A nanobody interface, substitution by substitution

The target was a short protein sequence from Epidendroideae, annotated as angiotensin-converting enzyme 2 and possibly representing a single domain. Its binding site was mostly helical, with leucines and aromatic residues lying alongside charged and polar side chains.

Target sequence: MSESPASYIRMVQHLIEKCLLHRMNKEECIDALNKHANIKPVITSTVWGELEKENGEFFEAYERERQNQTTEAKAAEKVIEEPARNED

The binder was a nanobody (VHH) of 119 residues, with three recognition loops called CDR1, CDR2 and CDR3. Both chains are numbered sequentially here, without an antibody numbering scheme.

Starting nanobody: QLQLVETGGGLVKPGGSLRLSCVVSGYIFLFLGLAWVRQAPGKELEWVSSIIISNGKTYYEDSVKGRFTISTDNAKNTLYLQMSSLKPEDTAVYYCARVMIFTGELEYWGQGTQVTVSS

Modelled complex:
Amino acid sequence: MSESPASYIRMVQHLIEKCLLHRMNKEECIDALNKHANIKPVITSTVWGELEKENGEFFEAYERERQNQTTEAKAAEKVIEEPARNED
Amino acid sequence: QLQLVETGGGLVKPGGSLRLSCVVSGYIFLFLGLAWVRQAPGKELEWVSSIIISNGKTYYEDSVKGRFTISTDNAKNTLYLQMSSLKPEDTAVYYCARVMIFTGELEYWGQGTQVTVSS
Repeated sequence: MSESPASYIRMVQHLIEKCLLHRMNKEECIDALNKHANIKPVITSTVWGELEKENGEFFEAYERERQNQTTEAKAAEKVIEEPARNED
Repeated sequence: QLQLVETGGGLVKPGGSLRLSCVVSGYIFLFLGLAWVRQAPGKELEWVSSIIISNGKTYYEDSVKGRFTISTDNAKNTLYLQMSSLKPEDTAVYYCARVMIFTGELEYWGQGTQVTVSS
């Protein structure tokens, strides 16, 4: 018995959310699911689009926080490295 | 790696109150759906309450509505369950769990904290 289309879509939704836990953007998620779950990019892209429509507030918060975290990490790394440089 | 640590359990008399805490680390708190689930001795896991952090929506199992309140302190990455009007049938190990936002599935939970309601 093959899985229903709805069950397959739920699996893709589940895997997309797992990718979001790893701070992946859309392109990274498409690539990961293709490589590791043998899911064609068009399927992931389509499901991602529908999730964005249904969960707009979540995706806006996700992208904003993902960008903030990256900026803060880079700033912290720069501060650490600059004090290590010293003149004689 | 997502880590969930429950505290605040204990022994309480019927009609009493207790607040459970769950400290969450490893992922951005805002991105999570979280739940409280419980398991009484010899019984299956039972969903109690859920919250979606990004929008603040809360959900309750019918038997705890009006008695339990789920909440968060986003600055402390902490989930709470305020329990009031406790009954002996609320006796269980309580777990903090991750709820998948898109599918509603429970995926991951901590070690649990014991709540015992007895005279």

In the starting model, CDR1 lay against target Leu21, Arg23, Tyr62 and Glu65. CDR3 met target His14, Glu17 and Lys18 and reached a hydrophobic patch formed by Leu20, Leu51, Phe58 and Phe59. However plausible they seem, all the structures and binding effects described here were computed, not measured. Each step was made on the best design so far, called the template, and compared with it.

The first step, Leu30→Ser in CDR1, was predicted to be harmless but brought no gain, so the template was unchanged. The leucine had only grazed target Ala61, and the serine made similarly faint contact with target Glu65. A position so peripheral probably had little packing to lose when its side chain became small and polar.

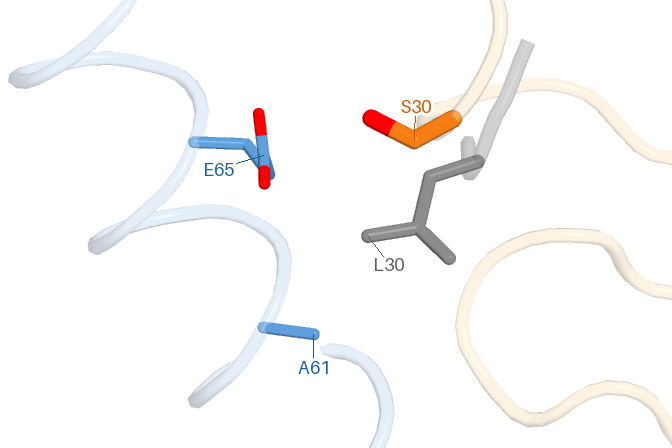
Leu30→Ser near target Ala61 and Glu65, with the old side chain in gray, the new one in orange and target residues in blue. In every panel, a dashed line is a polar contact in that particular model; only those that persist from model to model count as bonds in the text.

Met100→Val in CDR3 decreased predicted affinity and was dropped. The methionine had rested against target His14, Glu17 and Lys18, whereas the valine variant could not be placed reliably on the target. Even charged residues offer nonpolar surface along their carbon chains, which a long, flexible methionine can follow. Short, branched valine may have lacked the reach.

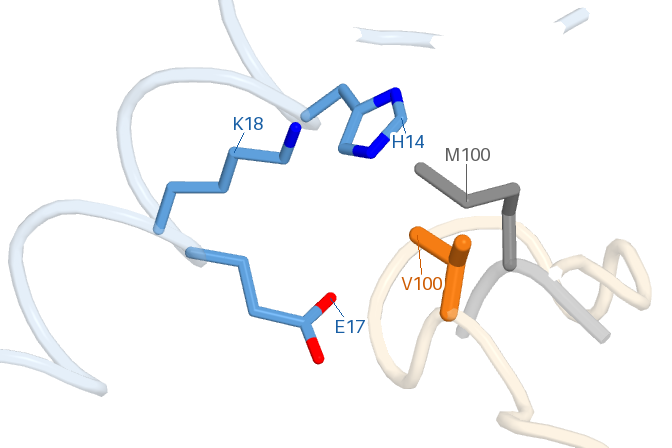
Met100→Val beside target His14, Glu17 and Lys18.

With Phe102→Ser, also in CDR3, the nanobody became a far poorer predicted binder. The phenylalanine had packed against target Glu17, Leu20, Leu51, Asn55, Phe58 and Phe59, while its backbone formed a hydrogen bond to Glu17. The variant had no dependable bound arrangement. A small hydroxyl side chain cannot cover a hydrophobic patch as a ring does, so the substitution probably removed a major anchor.

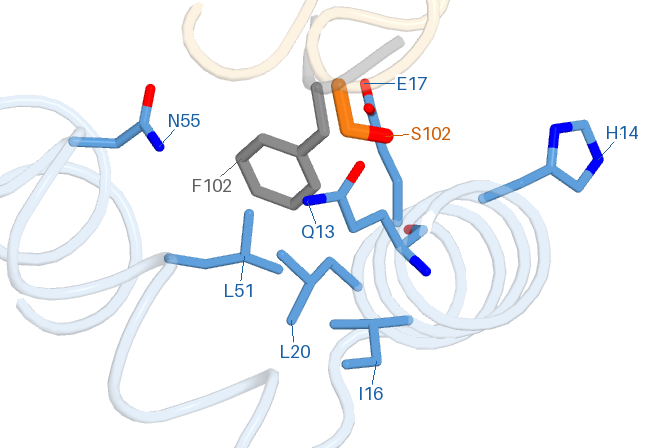
Phe102→Ser laid onto the earlier design's pose, with target Gln13, His14, Ile16, Glu17, Leu20, Leu51 and Asn55.

The next step combined Arg98→Val and Met100→Arg in CDR3 and was predicted to be very harmful. Binder Arg98 had formed a salt bridge with target Glu17 and leaned on Leu21, while binder Met100 had covered target His14, Glu17 and Lys18. The model of the new complex was too uncertain to read. Removing the salt bridge and placing a positive charge near target Lys18 could each have hurt, but their effects could not be separated. Neither substitution was kept.

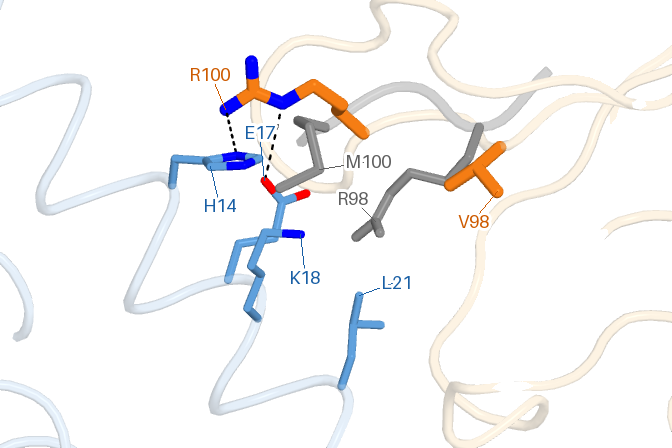
Arg98→Val and Met100→Arg with target His14, Glu17, Lys18 and Leu21.

Ile28→Pro in CDR1 increased predicted affinity, and this variant became the template. Both isoleucine and proline packed against Arg23, in a loop of the target, so the contacts did not explain the gain. Proline restricts backbone rotation, and one possibility is that it favored a CDR1 shape suited to the site.

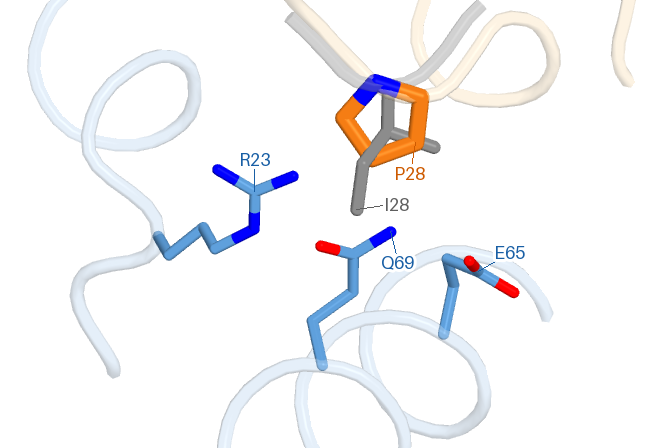
Ile28→Pro near target Arg23, Glu65 and Gln69.

Tyr108→Trp, at the end of CDR3, left predicted affinity about the same and was not adopted. The tyrosine had just brushed target Lys18, and the larger tryptophan found no consistent partner. Binder Phe102 also lost a contact that it made with target Gln13 in this template. Neither contact appeared to carry much weight.

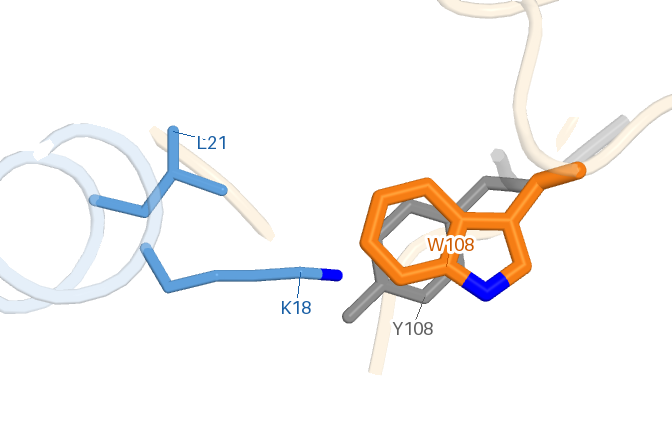
Tyr108→Trp near target Lys18 and Leu21.

Phe102→Trp gave a poorer predicted binder, so phenylalanine stayed. Tryptophan preserved the backbone hydrogen bond to target Glu17 and the packing on the hydrophobic patch, gave up target Gln13 and added a hydrogen bond to target Asn55. Elsewhere, binder Phe31 gained contacts with target Phe58 and Ala61, while binder Ser54 came away from Phe58. These shifts suggested that the bulkier ring changed how the loops sat, and that an extra hydrogen bond did not make up for a less comfortable fit.

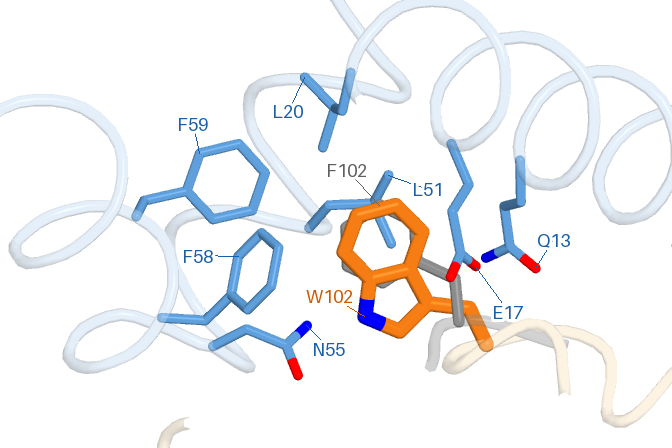
Phe102→Trp among target Gln13, Glu17, Leu20, Leu51, Asn55, Phe58 and Phe59.

After Thr103→Glu in CDR3, the modelled interface deteriorated, and the variant was set aside. Threonine had lain against target Gln13 and His14. Glutamate kept the His14 contact and added a hydrogen bond to it, but neither this residue nor binder Phe102 still packed on Gln13. Partly shielding a carboxylate from water is costly, and that cost may have outweighed the new bond.

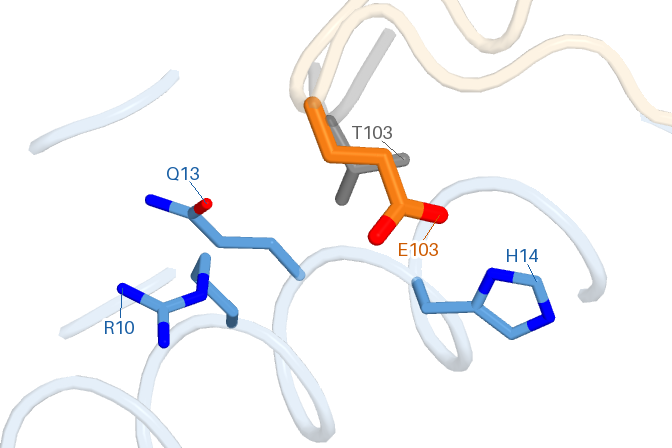
Thr103→Glu beside target Arg10, Gln13 and His14.

Phe31→Leu in CDR1 was predicted to be helpful and joined Pro28 in the template. Phenylalanine had contacted target Tyr62 and Glu65. Leucine kept both and also reached Phe58 and Ala61 on the same helix, suggesting that its smaller, branched shape nestled between the helical turns better than a flat ring. The gain came even though binder Ile101 stopped packing on target Glu17 and binder Phe102 lost target Gln13.

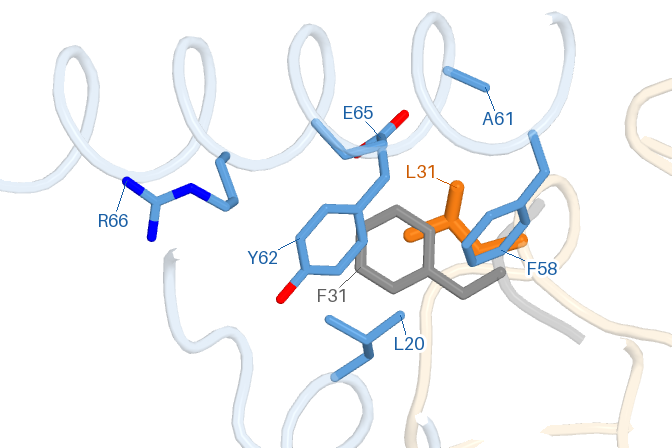
Phe31→Leu with target Leu20, Phe58, Ala61, Tyr62, Glu65 and Arg66.

Ser54→Asp in CDR2 and Thr103→Val in CDR3 together lowered predicted affinity, and both were discarded. Serine had touched target Phe58, whereas aspartate brought a negative charge close to target Glu57. Valine retained threonine's contacts with target Gln13 and His14 and added packing and a backbone hydrogen bond with Arg10. Repulsion between the two carboxylates was a reasonable suspect, although neither substitution was tested alone.

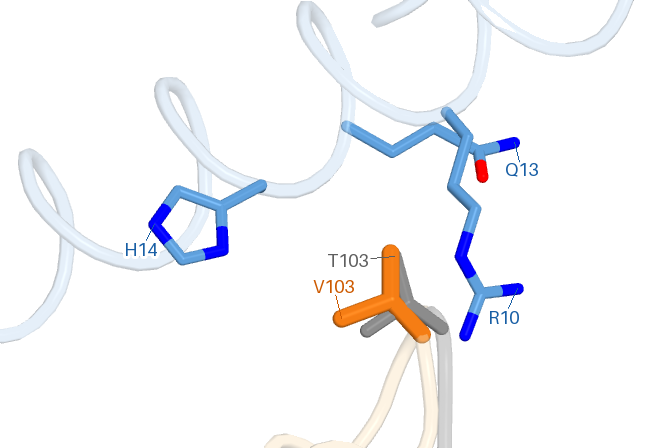
Thr103→Val beside target Arg10, Gln13 and His14.

Leu30→Phe in CDR1 was predicted to be harmful and was not kept. In this template the leucine had no persistent contact with the target, while the phenylalanine packed on target Ala61. The contacts alone did not account for the loss. Since serine had been tolerated here, the position may have accepted a smaller side chain more readily than a bulkier one.

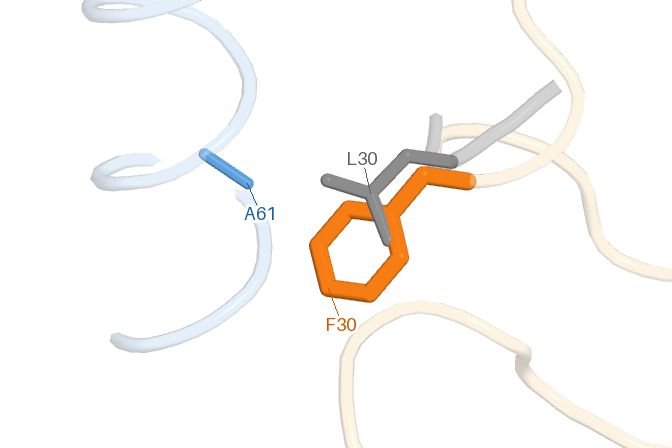
Leu30→Phe next to target Ala61.

Ser54→Gly in CDR2 produced a poorer predicted binder, leaving the template as it was. The serine had rested on target Phe58, and glycine made no lasting contact in its place. Glycine also loosens the backbone, so lost packing, added flexibility or both could have been responsible.

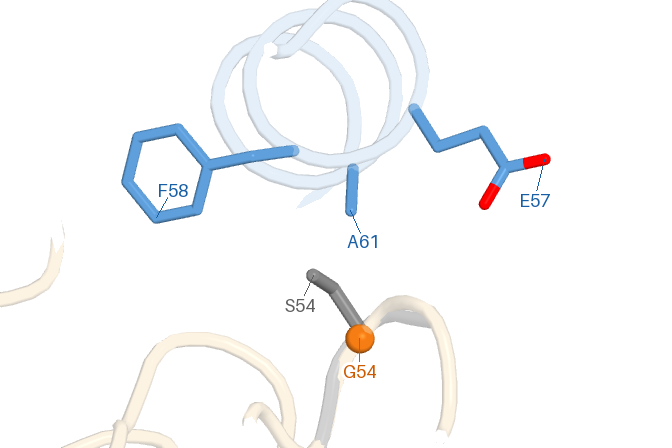
Ser54→Gly near target Glu57, Phe58 and Ala61.

When Ile101→Trp and Phe102→Val were made together in CDR3, predicted affinity fell sharply, and the pair was rejected. Both original residues had made backbone hydrogen bonds to target Glu17, with the isoleucine against target Phe58 and the phenylalanine across the hydrophobic patch. No trustworthy pose emerged for the variant. Shrinking residue 102 probably contributed, given the earlier serine result, but crowding by the new tryptophan could not be excluded.

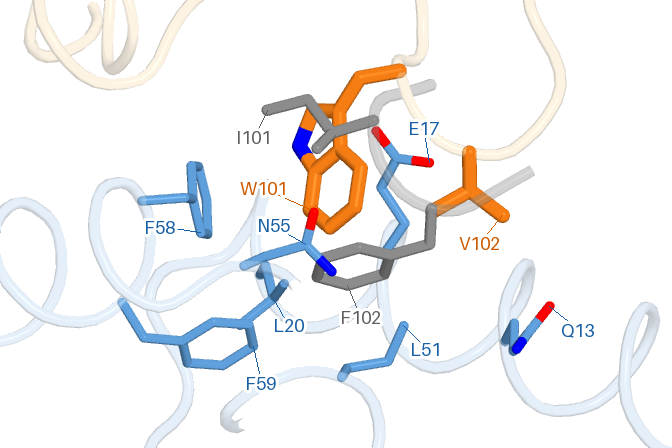
Ile101→Trp and Phe102→Val with target Gln13, Glu17, Leu20, Leu51, Asn55, Phe58 and Phe59.

Asn55→Lys in the binder's CDR2 made no appreciable difference to predicted affinity, so asparagine remained. It had packed against target Glu57, whereas the lysine packed on and hydrogen-bonded to the target's own Asn55. One polar contact seemed to have been traded for another of similar worth. Although target Glu57 was nearby, the lysine formed no salt bridge with it.

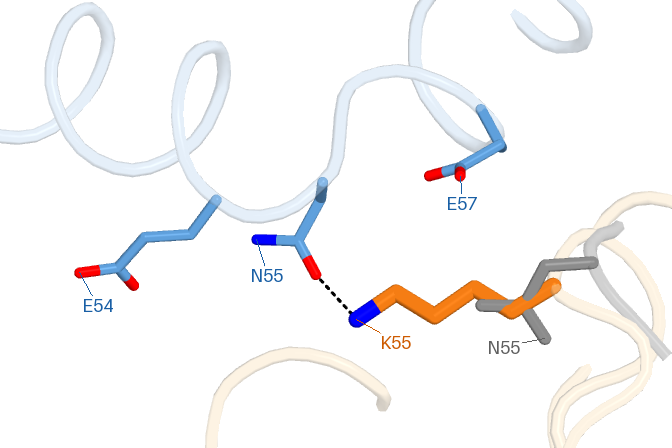
Binder Asn55→Lys near target Glu54, Asn55 and Glu57.

Glu107→Ser in CDR3 caused the modelled interface to deteriorate and was not carried forward. The glutamate had formed a salt bridge with target Lys18, and the short, uncharged serine held no regular contact with the target. Loss of that charge pair was the simplest explanation.

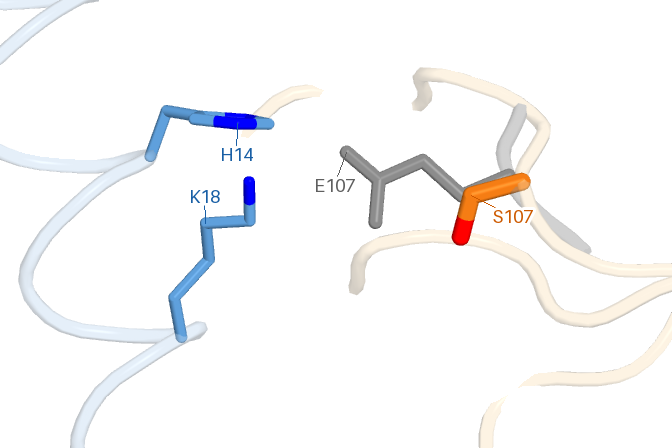
Glu107→Ser near target His14 and Lys18.

Phe102→Met was predicted to be very harmful, and the template kept its phenylalanine. Methionine maintained the backbone hydrogen bond and still touched target Glu17, Leu20, Leu51, Phe58 and Phe59, losing only target Asn55. So small a change in partners hardly explained so large a drop. A thin, flexible chain can touch the same residues as a rigid ring without filling the space between them, and it may have packed less well against the target's phenylalanines.

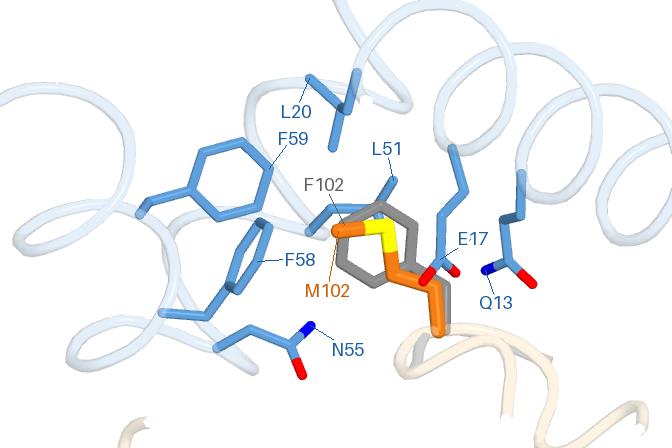
Phe102→Met among target Gln13, Glu17, Leu20, Leu51, Asn55, Phe58 and Phe59.

Tyr27→Phe in CDR1, paired with Glu107→Asp in CDR3, gave a better predicted binder, and both entered the template. Tyrosine had packed on target Leu21 and hydrogen-bonded to the backbone of Leu20. Phenylalanine, lacking the hydroxyl, packed on both leucines. The shorter aspartate preserved the salt bridge with target Lys18, although binder Arg98 now lay close to that lysine's like charge. Better nonpolar packing, a better placed carboxylate or both might have produced the gain, and neither substitution could be credited alone.

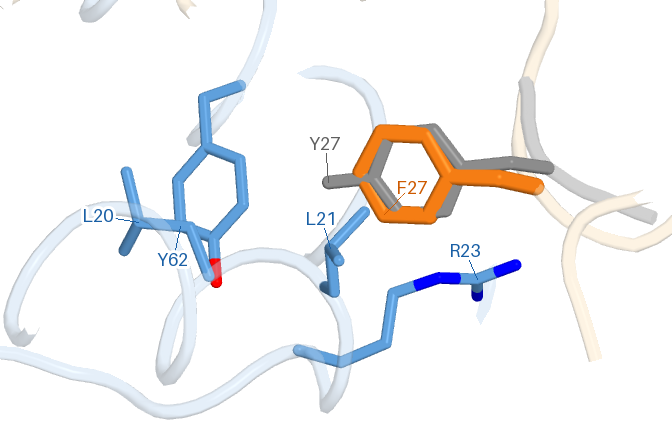
Tyr27→Phe with target Leu20, Leu21, Arg23 and Tyr62.

That variant was the best of the series. It carried Tyr27→Phe, Ile28→Pro, Phe31→Leu and Glu107→Asp, had a confidently modelled interface, and was a far better predicted binder than the starting nanobody.

Final nanobody: QLQLVETGGGLVKPGGSLRLSCVVSGFPFLLLGLAWVRQAPGKELEWVSSIIISNGKTYYEDSVKGRFTISTDNAKNTLYLQMSSLKPEDTAVYYCARVMIFTGELDYWGQGTQVTVSS

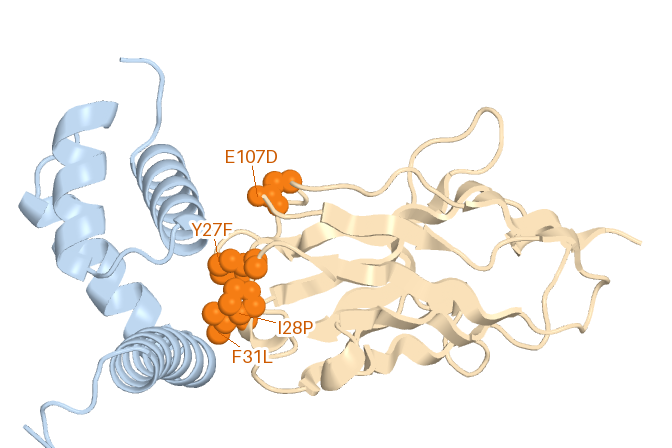
The final complex, with the target in pale blue, the binder in pale orange and the side chains that differ from the start as orange spheres.

Above all, the predictions favored a phenylalanine at binder position 102, set against target Leu20, Leu51, Phe58 and Phe59. Tryptophan was poorer there, and serine and methionine were much poorer. Around this anchor, the favored CDR3 engaged target Glu17 through the Arg98 salt bridge and the backbones of residues 101 and 102. It also laid Met100 along target His14, Glu17 and Lys18, rested Thr103 on target Gln13 and His14, and offered target Lys18 an acidic side chain at position 107.

In the other loops, the predictions favored proline at 28 beside target Arg23, leucine at 31 against the helix bearing target Phe58 and Tyr62, and serine at 54 on target Phe58. Phenylalanine at 27, against target Leu20 and Leu21, was supported only in combination with Asp107. Binder positions 30, 55 and 108 tolerated serine, lysine and tryptophan, respectively, without benefit. The predictions argued against phenylalanine at 30, glycine at 54, valine at 100, glutamate at 103 and loss of the charge at 107, and less certainly against an acidic residue at 54 next to target Glu57.